# Reshaping a nanobody against an aldolase

The target is 2,4-dihydroxyhept-2-ene-1,7-dioic acid aldolase from Alphaproteobacteria, possibly just one domain of it.

Target sequence: MTMKASVQTDHASKYLQQLCKHFAHKVSVQYTPEKGDVDFGFGNCLMTADEKTLSFVCHADDRPRLGKIEGIISIHLEKFAWREDLELKWNYS

The site is largely helical, comprising H22, F23, K26, R65, G67, K68, E70, G71, I72, S74, I75 and H76, with V27, F40 and F42 in loops. The binder is a 118-residue nanobody, numbered sequentially rather than by an antibody scheme.

Starting nanobody: QVQLQESGGGLVQAGGSLRLSCAASGYTKDIYEMGWYRQAPGKEREFVAAITLNRRTNYADSVKGRFTISRDNAKNTVYLQMNSLKPEDTAVYYCAALNMFKDGWQYWGQGTQVTVSS

Modelled complex:
Amino acid sequence: MTMKASVQTDHASKYLQQLCKHFAHKVSVQYTPEKGDVDFGFGNCLMTADEKTLSFVCHADDRPRLGKIEGIISIHLEKFAWREDLELKWNYS
Amino acid sequence: QVQLQESGGGLVQAGGSLRLSCAASGYTKDIYEMGWYRQAPGKEREFVAAITLNRRTNYADSVKGRFTISRDNAKNTVYLQMNSLKPEDTAVYYCAALNMFKDGWQYWGQGTQVTVSS
């Protein structure tokens, strides 16, 4: 199962790197300023950043596990992007 | 390590109400979700309700509309308000907690008895 979200921000690469650096303390992560690959074990999240957009593509075996990844990403993005009022709209497929 | 302590169980007549509490202590930083399971004599443990850190809720069909879960993040405590109780709700209620970075429920309380008399 897959879910996707994106958000507009001038700080997309900064937030991608903050998220990936934080998660690397807990799970397996590979990242550059433009791409992140977070392996939670129970699912994964692929991140991309350009000058204007931070995007997420996440995979898990079921809806509860996807919902958990959604919550983890949303909580941490809100924490790191505290100066902005960013809202992720997640689309499930 | 996380310790979970339930409270608020007891005996109540059908149609009545109880409020359960579960306080988490220890390393609570990575707790994402807390919730309740229950087990009646001779039955398997079943899901009741859960609430995430950003307050999304999920309920078993058998309790929807009667039970409400809430949380106080400052106290690391979740509450289960149980209204319109039925004899079928009689069980030991277990608090459980789920770590952000691990699969499945990692921490369990000792349980609190809820008994609903007719």
């Amino acid at each position: 199962m897959t879910m996707k979200a994106s958000v507009q921000t001038d700080h997309a690469s900064k937030y991608l790197q903050q998220l990936c650096k934080h998660f690397a303390h807990k799970v397996s992560v590979q990242y550059t300023p433009e791409k992140g690959d977070v392996d939670f074990g129970f699912g994964n999240c692929l991140m991309t950043a350009d000058e204007k957009t931070l995007s997420f593509v996440c995979h898990a075996d079921d809806r509860p596990r996807l919902g958990k990844i959604e919550g983890i990403i949303s909580i941490h993005l809100e924490k790191f992007a505290w100066r902005e009022d960013l809202e992720l709209k997640w689309n499930y497929s | 390590q996380v310790q979970l302590q339930e409270s608020g169980g007891g005996l109540v007549q059908a149609g009545g109400s109880l409020r359960l509490s579960c306080a988490a202590s220890g390393y609570t930083k990575d707790i994402y979700e807390m919730g309740w399971y229950r087990q009646a004599p001779g039955k398997e443990r079943e899901f009741v309700a859960a609430i995430t850190l950003n307050r999304r809720t999920n309920y078993a069909d058998s309790v929807k509309g009667r039970f409400t879960i809430s949380r106080d993040n400052a106290k690391n405590t979740v509450y289960l308000q149980m209204n319109s109780l039925k004899p079928e709700d009689t069980a030991v209620y277990y608090c459980a907690a789920l770590n952000m970075f691990k699969d499945g429920w990692q921490y369990w309380g000792q349980g609190t008895q809820v008994t609903v008399s007719s």

All structures and binding changes here are computed, and none is confirmed by measurement. Each step is compared with the reference, the best design so far, which is initially the starting nanobody.

## Step 1: Y32F, L53R, F101Y, K102G

What do Y32F, L53R, F101Y and K102G do together? The variant underperforms badly in silico and has no reliable placement. In the reference, binder Y32 (CDR1) and L53 (CDR2) touch target I75, while in CDR3, F101 rests against target F23, K26, V27 and F40, and K102 forms a backbone hydrogen bond with target K68. Arginine may suit the nonpolar I75 poorly, but no replacement is isolated.

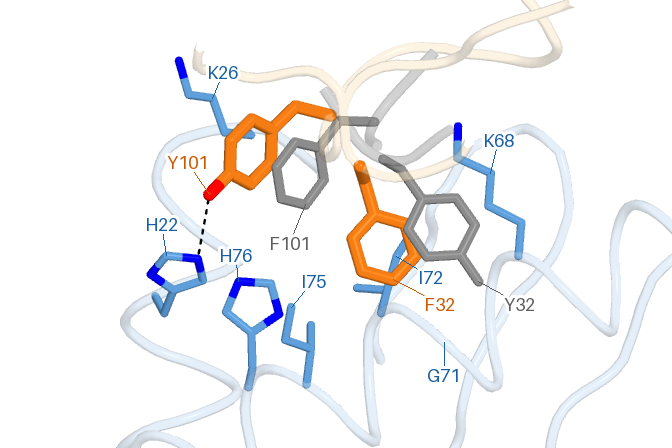
F101Y and Y32F near target K26, K68 and I75, with old side chains gray, new ones orange and target residues blue. Throughout, dashed lines are the polar contacts of just the one model drawn; the discussion ignores those that don't recur across predictions.

## Step 2: D30R, N99A, D103Y

How do D30R, N99A and D103Y fare? They are expected to hurt greatly, and no dependable pose emerges. They remove the acids behind two salt bridges, binder D30 to target K26 and binder D103 to target R65, and alter N99, a backbone partner of target K68. Arginine at 30 could also repel K26.

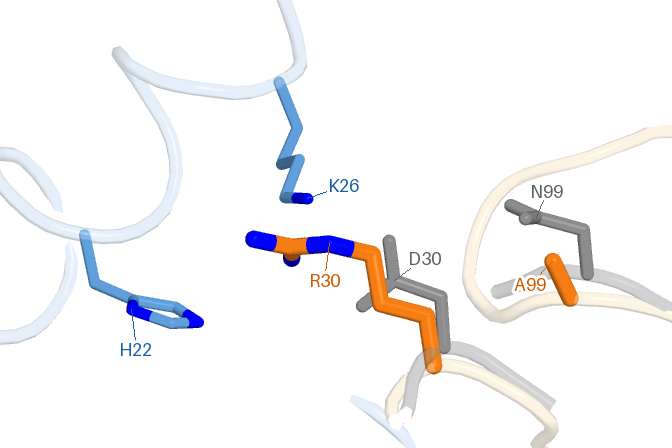
D30R and N99A overlaid on the reference pose, with target H22 and K26.

## Step 3: L98E, N99D, F101Y

What happens with L98E, N99D and F101Y in CDR3? The modelled interface improves. Binder E98 keeps leucine's packing against target K68 and adds a salt bridge, while D99 retains the backbone bond to it. Y101 preserves phenylalanine's contacts and also hydrogen-bonds to target H22. Extra negative charge plausibly suits this basic patch, though credit is shared. All three replacements enter the reference.

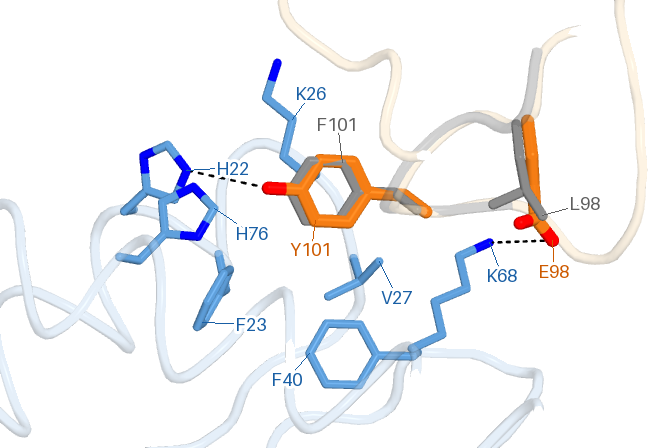
F101Y and L98E with target H22, F23, K26, F40 and K68.

## Step 4: R55G, D99N, K102P

Where do R55G, D99N and K102P lead? Far below the reference in silico, with no trustworthy pose. Binder R55 has no persistent target contact to lose, but D99 and K102 both make backbone bonds with target K68. Proline lacks an amide hydrogen and restricts the backbone, so it may disturb that arrangement.

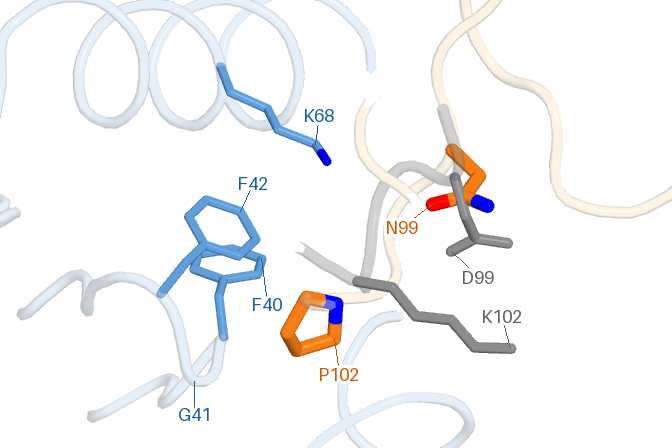
K102P and D99N with target F40, F42 and K68.

## Step 5: Y32F, D99N, K102G

And Y32F with D99N and K102G? The modelled interface deteriorates sharply. Binder F32 trades target I75 for I72, positions 99 and 102 keep their backbone bonds to target K68, and M100 adds another. However, binder Y101 loses its bond to target H22, and binder K29 sits near the like-charged target K26. Repulsion, a lost acid or glycine's flexibility could each contribute.

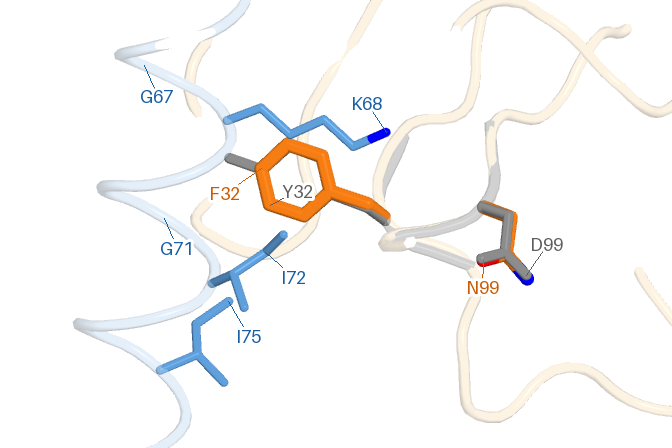
Y32F and D99N with target K68, G71, I72 and I75.

## Step 6: Y32E, E98D, M100T

What comes of Y32E, E98D and M100T? Affinity is expected to fall steeply, and the placement is uncertain. Glutamate replaces a binder ring lying against target K68, G71 and I75. Aspartate shortens the reach toward K68, and threonine may not span methionine's contacts with target I72 and H76.

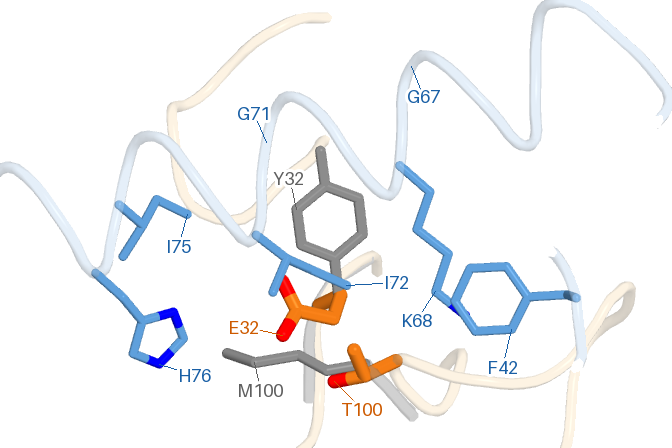
Y32E and M100T overlaid on the reference pose, with target K68, I72, I75 and H76.

## Step 7: Y32L, N54T, R56L, D99Y

What is the effect of Y32L, N54T, R56L and D99Y? The design underperforms heavily in silico, without a credible pose. Leucine cannot reproduce binder R56's salt bridge to target E70. Binder Y32 and N54, both touching target I75, change shape, and a bulky ring replaces the acid beside target K68.

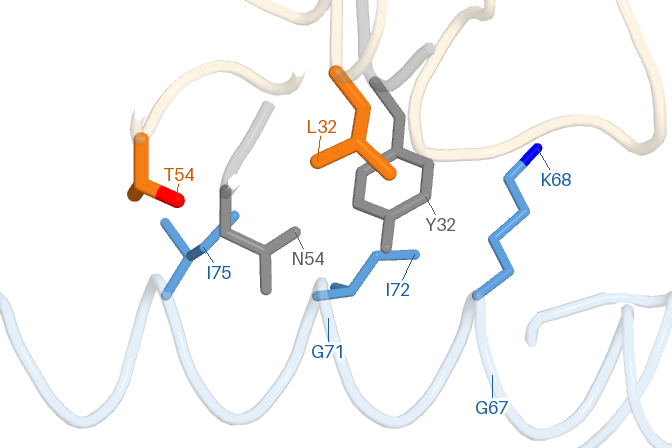
Y32L and N54T with target K68, G71 and I75.

## Step 8: L53P, D99K, Y101L, K102S

How does the binder take L53P, D99K, Y101L and K102S? These are expected to reduce affinity greatly, and the pose is unresolved. Lysine at 99 could repel target K68, while leucine removes the binder ring contacting target F23 and F40. Binder contacts from 53 to target I75 and from 102 to K68 are also at stake.

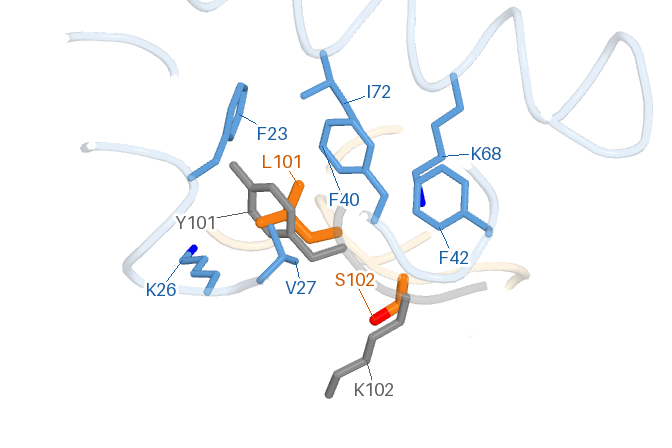
Y101L and K102S with target F23, F40 and K68.

## Step 9: Y27A, D30R, E98P, K102R

What follows from Y27A, D30R, E98P and K102R? A large predicted setback, with no convincing placement. In the reference, binder Y27 hydrogen-bonds to target K26, D30 pairs with that lysine, and E98 pairs with target K68. All three lose the necessary groups, which probably matters more than the conservative change at 102.

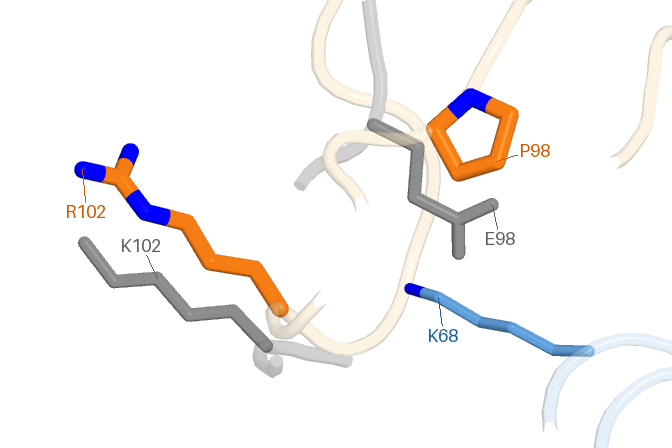
K102R and E98P with target K68.

## Step 10: Y27F, E98Y, D99Q

What about Y27F, E98Y and D99Q? They are expected to hurt substantially and yield no reliable pose. Binder position 27 loses the hydroxyl that can bond to target K26, and both acids next to target K68 become neutral. Weaker charge complementarity is a plausible cause.

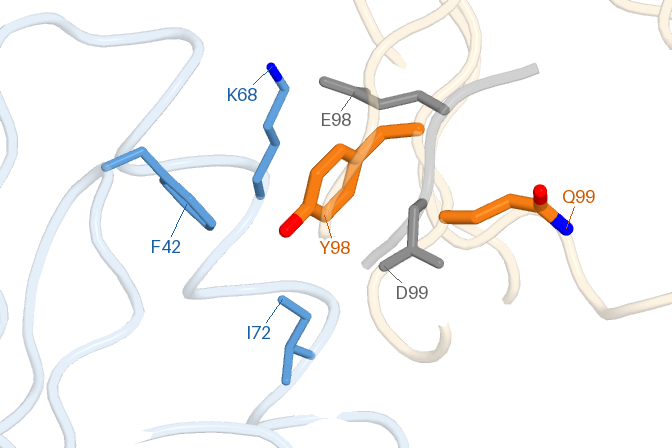
E98Y and D99Q with target F42, K68 and I72.

## Step 11: K29E, Y32F, L53I, D103Q

How do K29E, Y32F, L53I and D103Q compare? This variant outperforms the reference in silico, and all four carry forward. Binder F32 shifts from target I75 to I72, N54 moves from I75 to G71, and M100 gains a backbone bond to target K68. Binder I53 leaves I75, Y101 loses its H22 bond, and Q103 keeps target F42 but gives up the R65 salt bridge.

These contacts do not readily explain the gain. Binder E29, like K29, makes no lasting contact, but may ease repulsion from target K26. Y32F also appears in steps 1 and 5, so it does not ensure a gain.

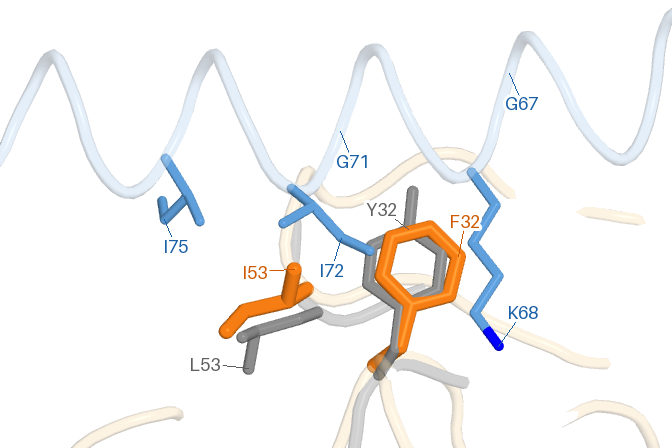
Y32F and L53I with target K68, G71, I72 and I75.

## Step 12: N54P, D99E, Y101F

What do N54P, D99E and Y101F bring? The modelled interface deteriorates markedly. Binder P54 moves from target G71 to I75, which F32 and I53 also touch, and F32 leaves target I72. Binder E99 keeps the backbone bond to target K68, and F101 adds I72 to its packing. With so much preserved, the contacts leave the decline unexplained.

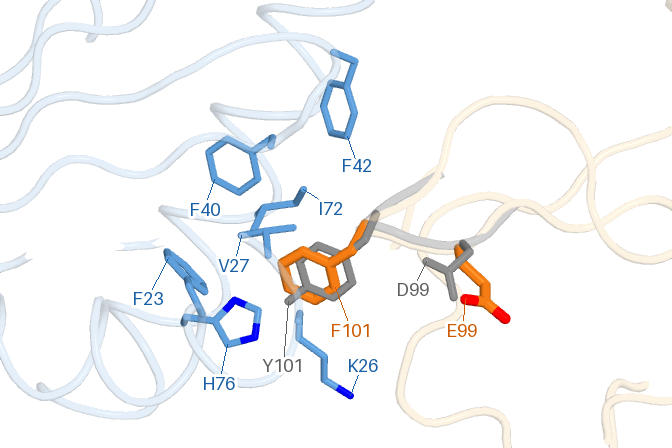
Y101F and D99E with target F23, F40, F42 and I72.

## Step 13: D30Y, F32T, N54G

What results from D30Y, F32T and N54G? Predicted binding is much weaker, and the pose doubtful. The binder loses the acid paired with target K26, the ring covering target K68, G71 and I72, and the asparagine side chain near G71. Threonine and glycine probably cover this helix poorly.

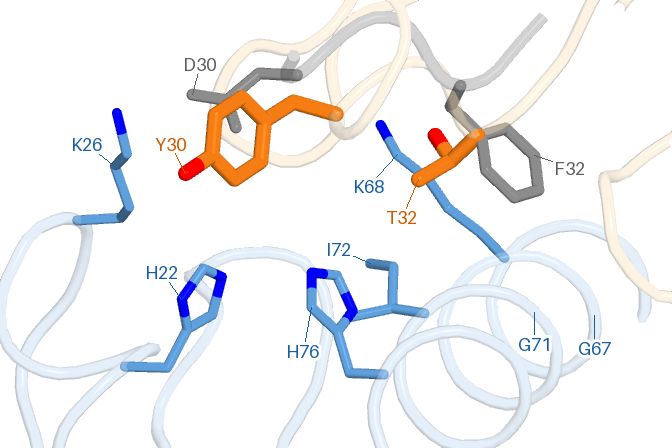
F32T and D30Y with target K26, K68, G71 and I72.

## Step 14: F32Y, M100W, Y101W

How do the larger side chains of F32Y, M100W and Y101W fit? The variant underperforms by a wide margin in silico. Binder W100 exchanges target H76 for G71 and I75, and W101 exchanges target V27 for I72 and H76. Binder Y32 retains only target K68, while the Y27 bond to target K26 and N54's contact with G71 disappear. The tryptophans may crowd their neighbours aside.

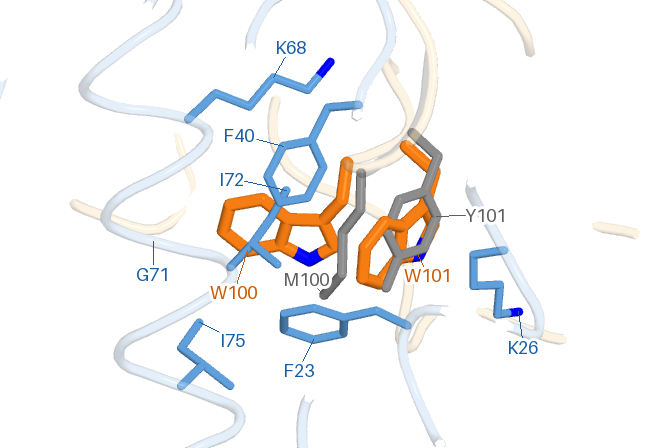
Y101W and M100W with target F23, F40, G71, I72 and I75.

## Step 15: Y27R, R56I, K102Q, Q103L

What changes with Y27R, R56I, K102Q and Q103L? Affinity is expected to drop considerably. Binder R27 puts positive charge near target K26 in place of a hydrogen bond, I56 loses the salt bridge to target E70, and N54 leaves target G71. Binder Q102 keeps its backbone bond to target K68, and L103 touches target R65 as well as F42. The electrostatic losses seem the likeliest cause.

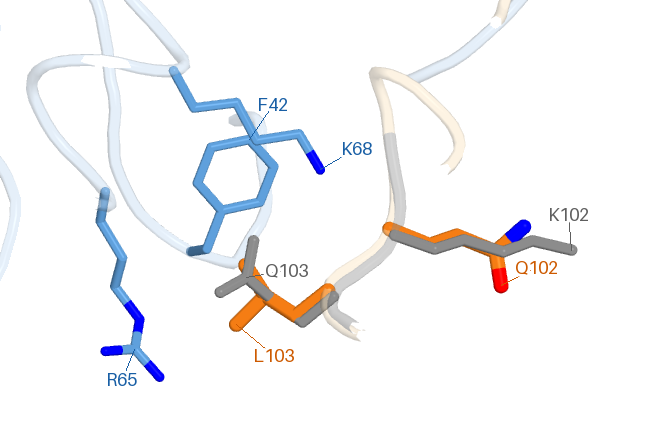
Q103L and K102Q with target F42, R65 and K68.

## Step 16: R56V, D99V, Y101K

How do R56V, D99V and Y101K turn out? They are expected to hurt severely, leaving no dependable pose. The binder loses its partner for target E70 and an acid beside target K68. Lysine at 101 would also bring charge among target F23, V27 and F40, close to K26.

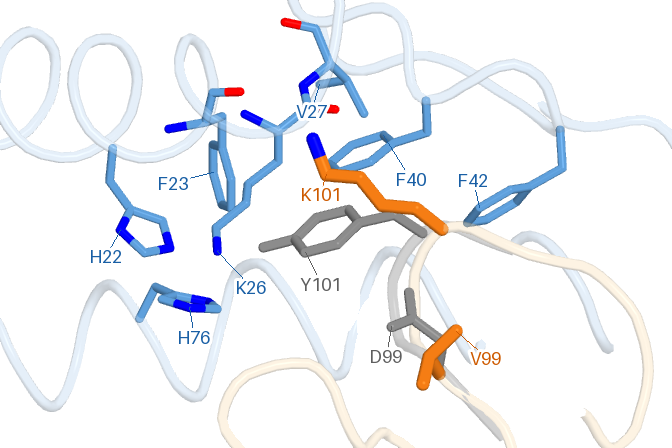
Y101K and D99V overlaid on the reference pose, with target F23, K26, V27 and F40.

## What the predictions favor

The best design comes from step 11 and carries K29E, Y32F, L53I, L98E, N99D, F101Y and D103Q. It far outperforms the start in silico, with a confidently modelled interface.

Final nanobody: QVQLQESGGGLVQAGGSLRLSCAASGYTEDIFEMGWYRQAPGKEREFVAAITINRRTNYADSVKGRFTISRDNAKNTVYLQMNSLKPEDTAVYYCAAEDMYKQGWQYWGQGTQVTVSS

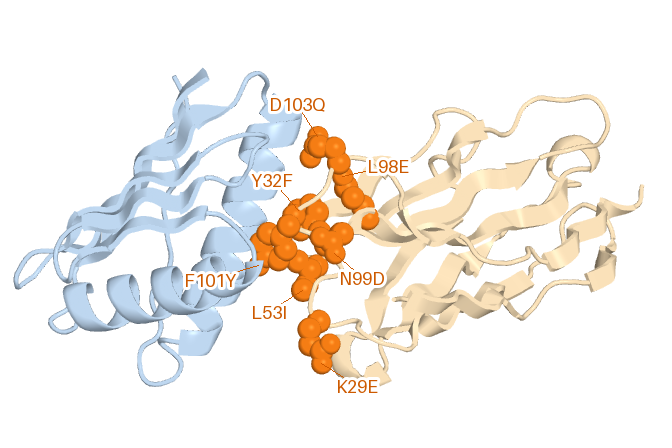
The final complex, with the target pale blue, the binder pale orange and side chains differing from the start as orange spheres.

Because replacements always come in groups, individual preferences are inferences. The predictions favor complementary charges: binder D30 and the Y27 hydroxyl for target K26, binder E98 and D99 around target K68, and binder R56 for target E70. They also favor a CDR3 shape that lets 99, 100 and 102 form backbone bonds with K68.

For packing, they favor binder F32 against target K68, G71 and I72, a flexible M100 against I72 and H76, and Y101 against F23, K26, V27 and F40. Binder N54 and Q103 touch target G71 and F42 respectively, and a salt bridge to R65 appears dispensable.

The models argue against new positive charge facing the target's lysines, prolines at the interface, paired tryptophans at binder 100 and 101, and giving up the rings at 32 and 101.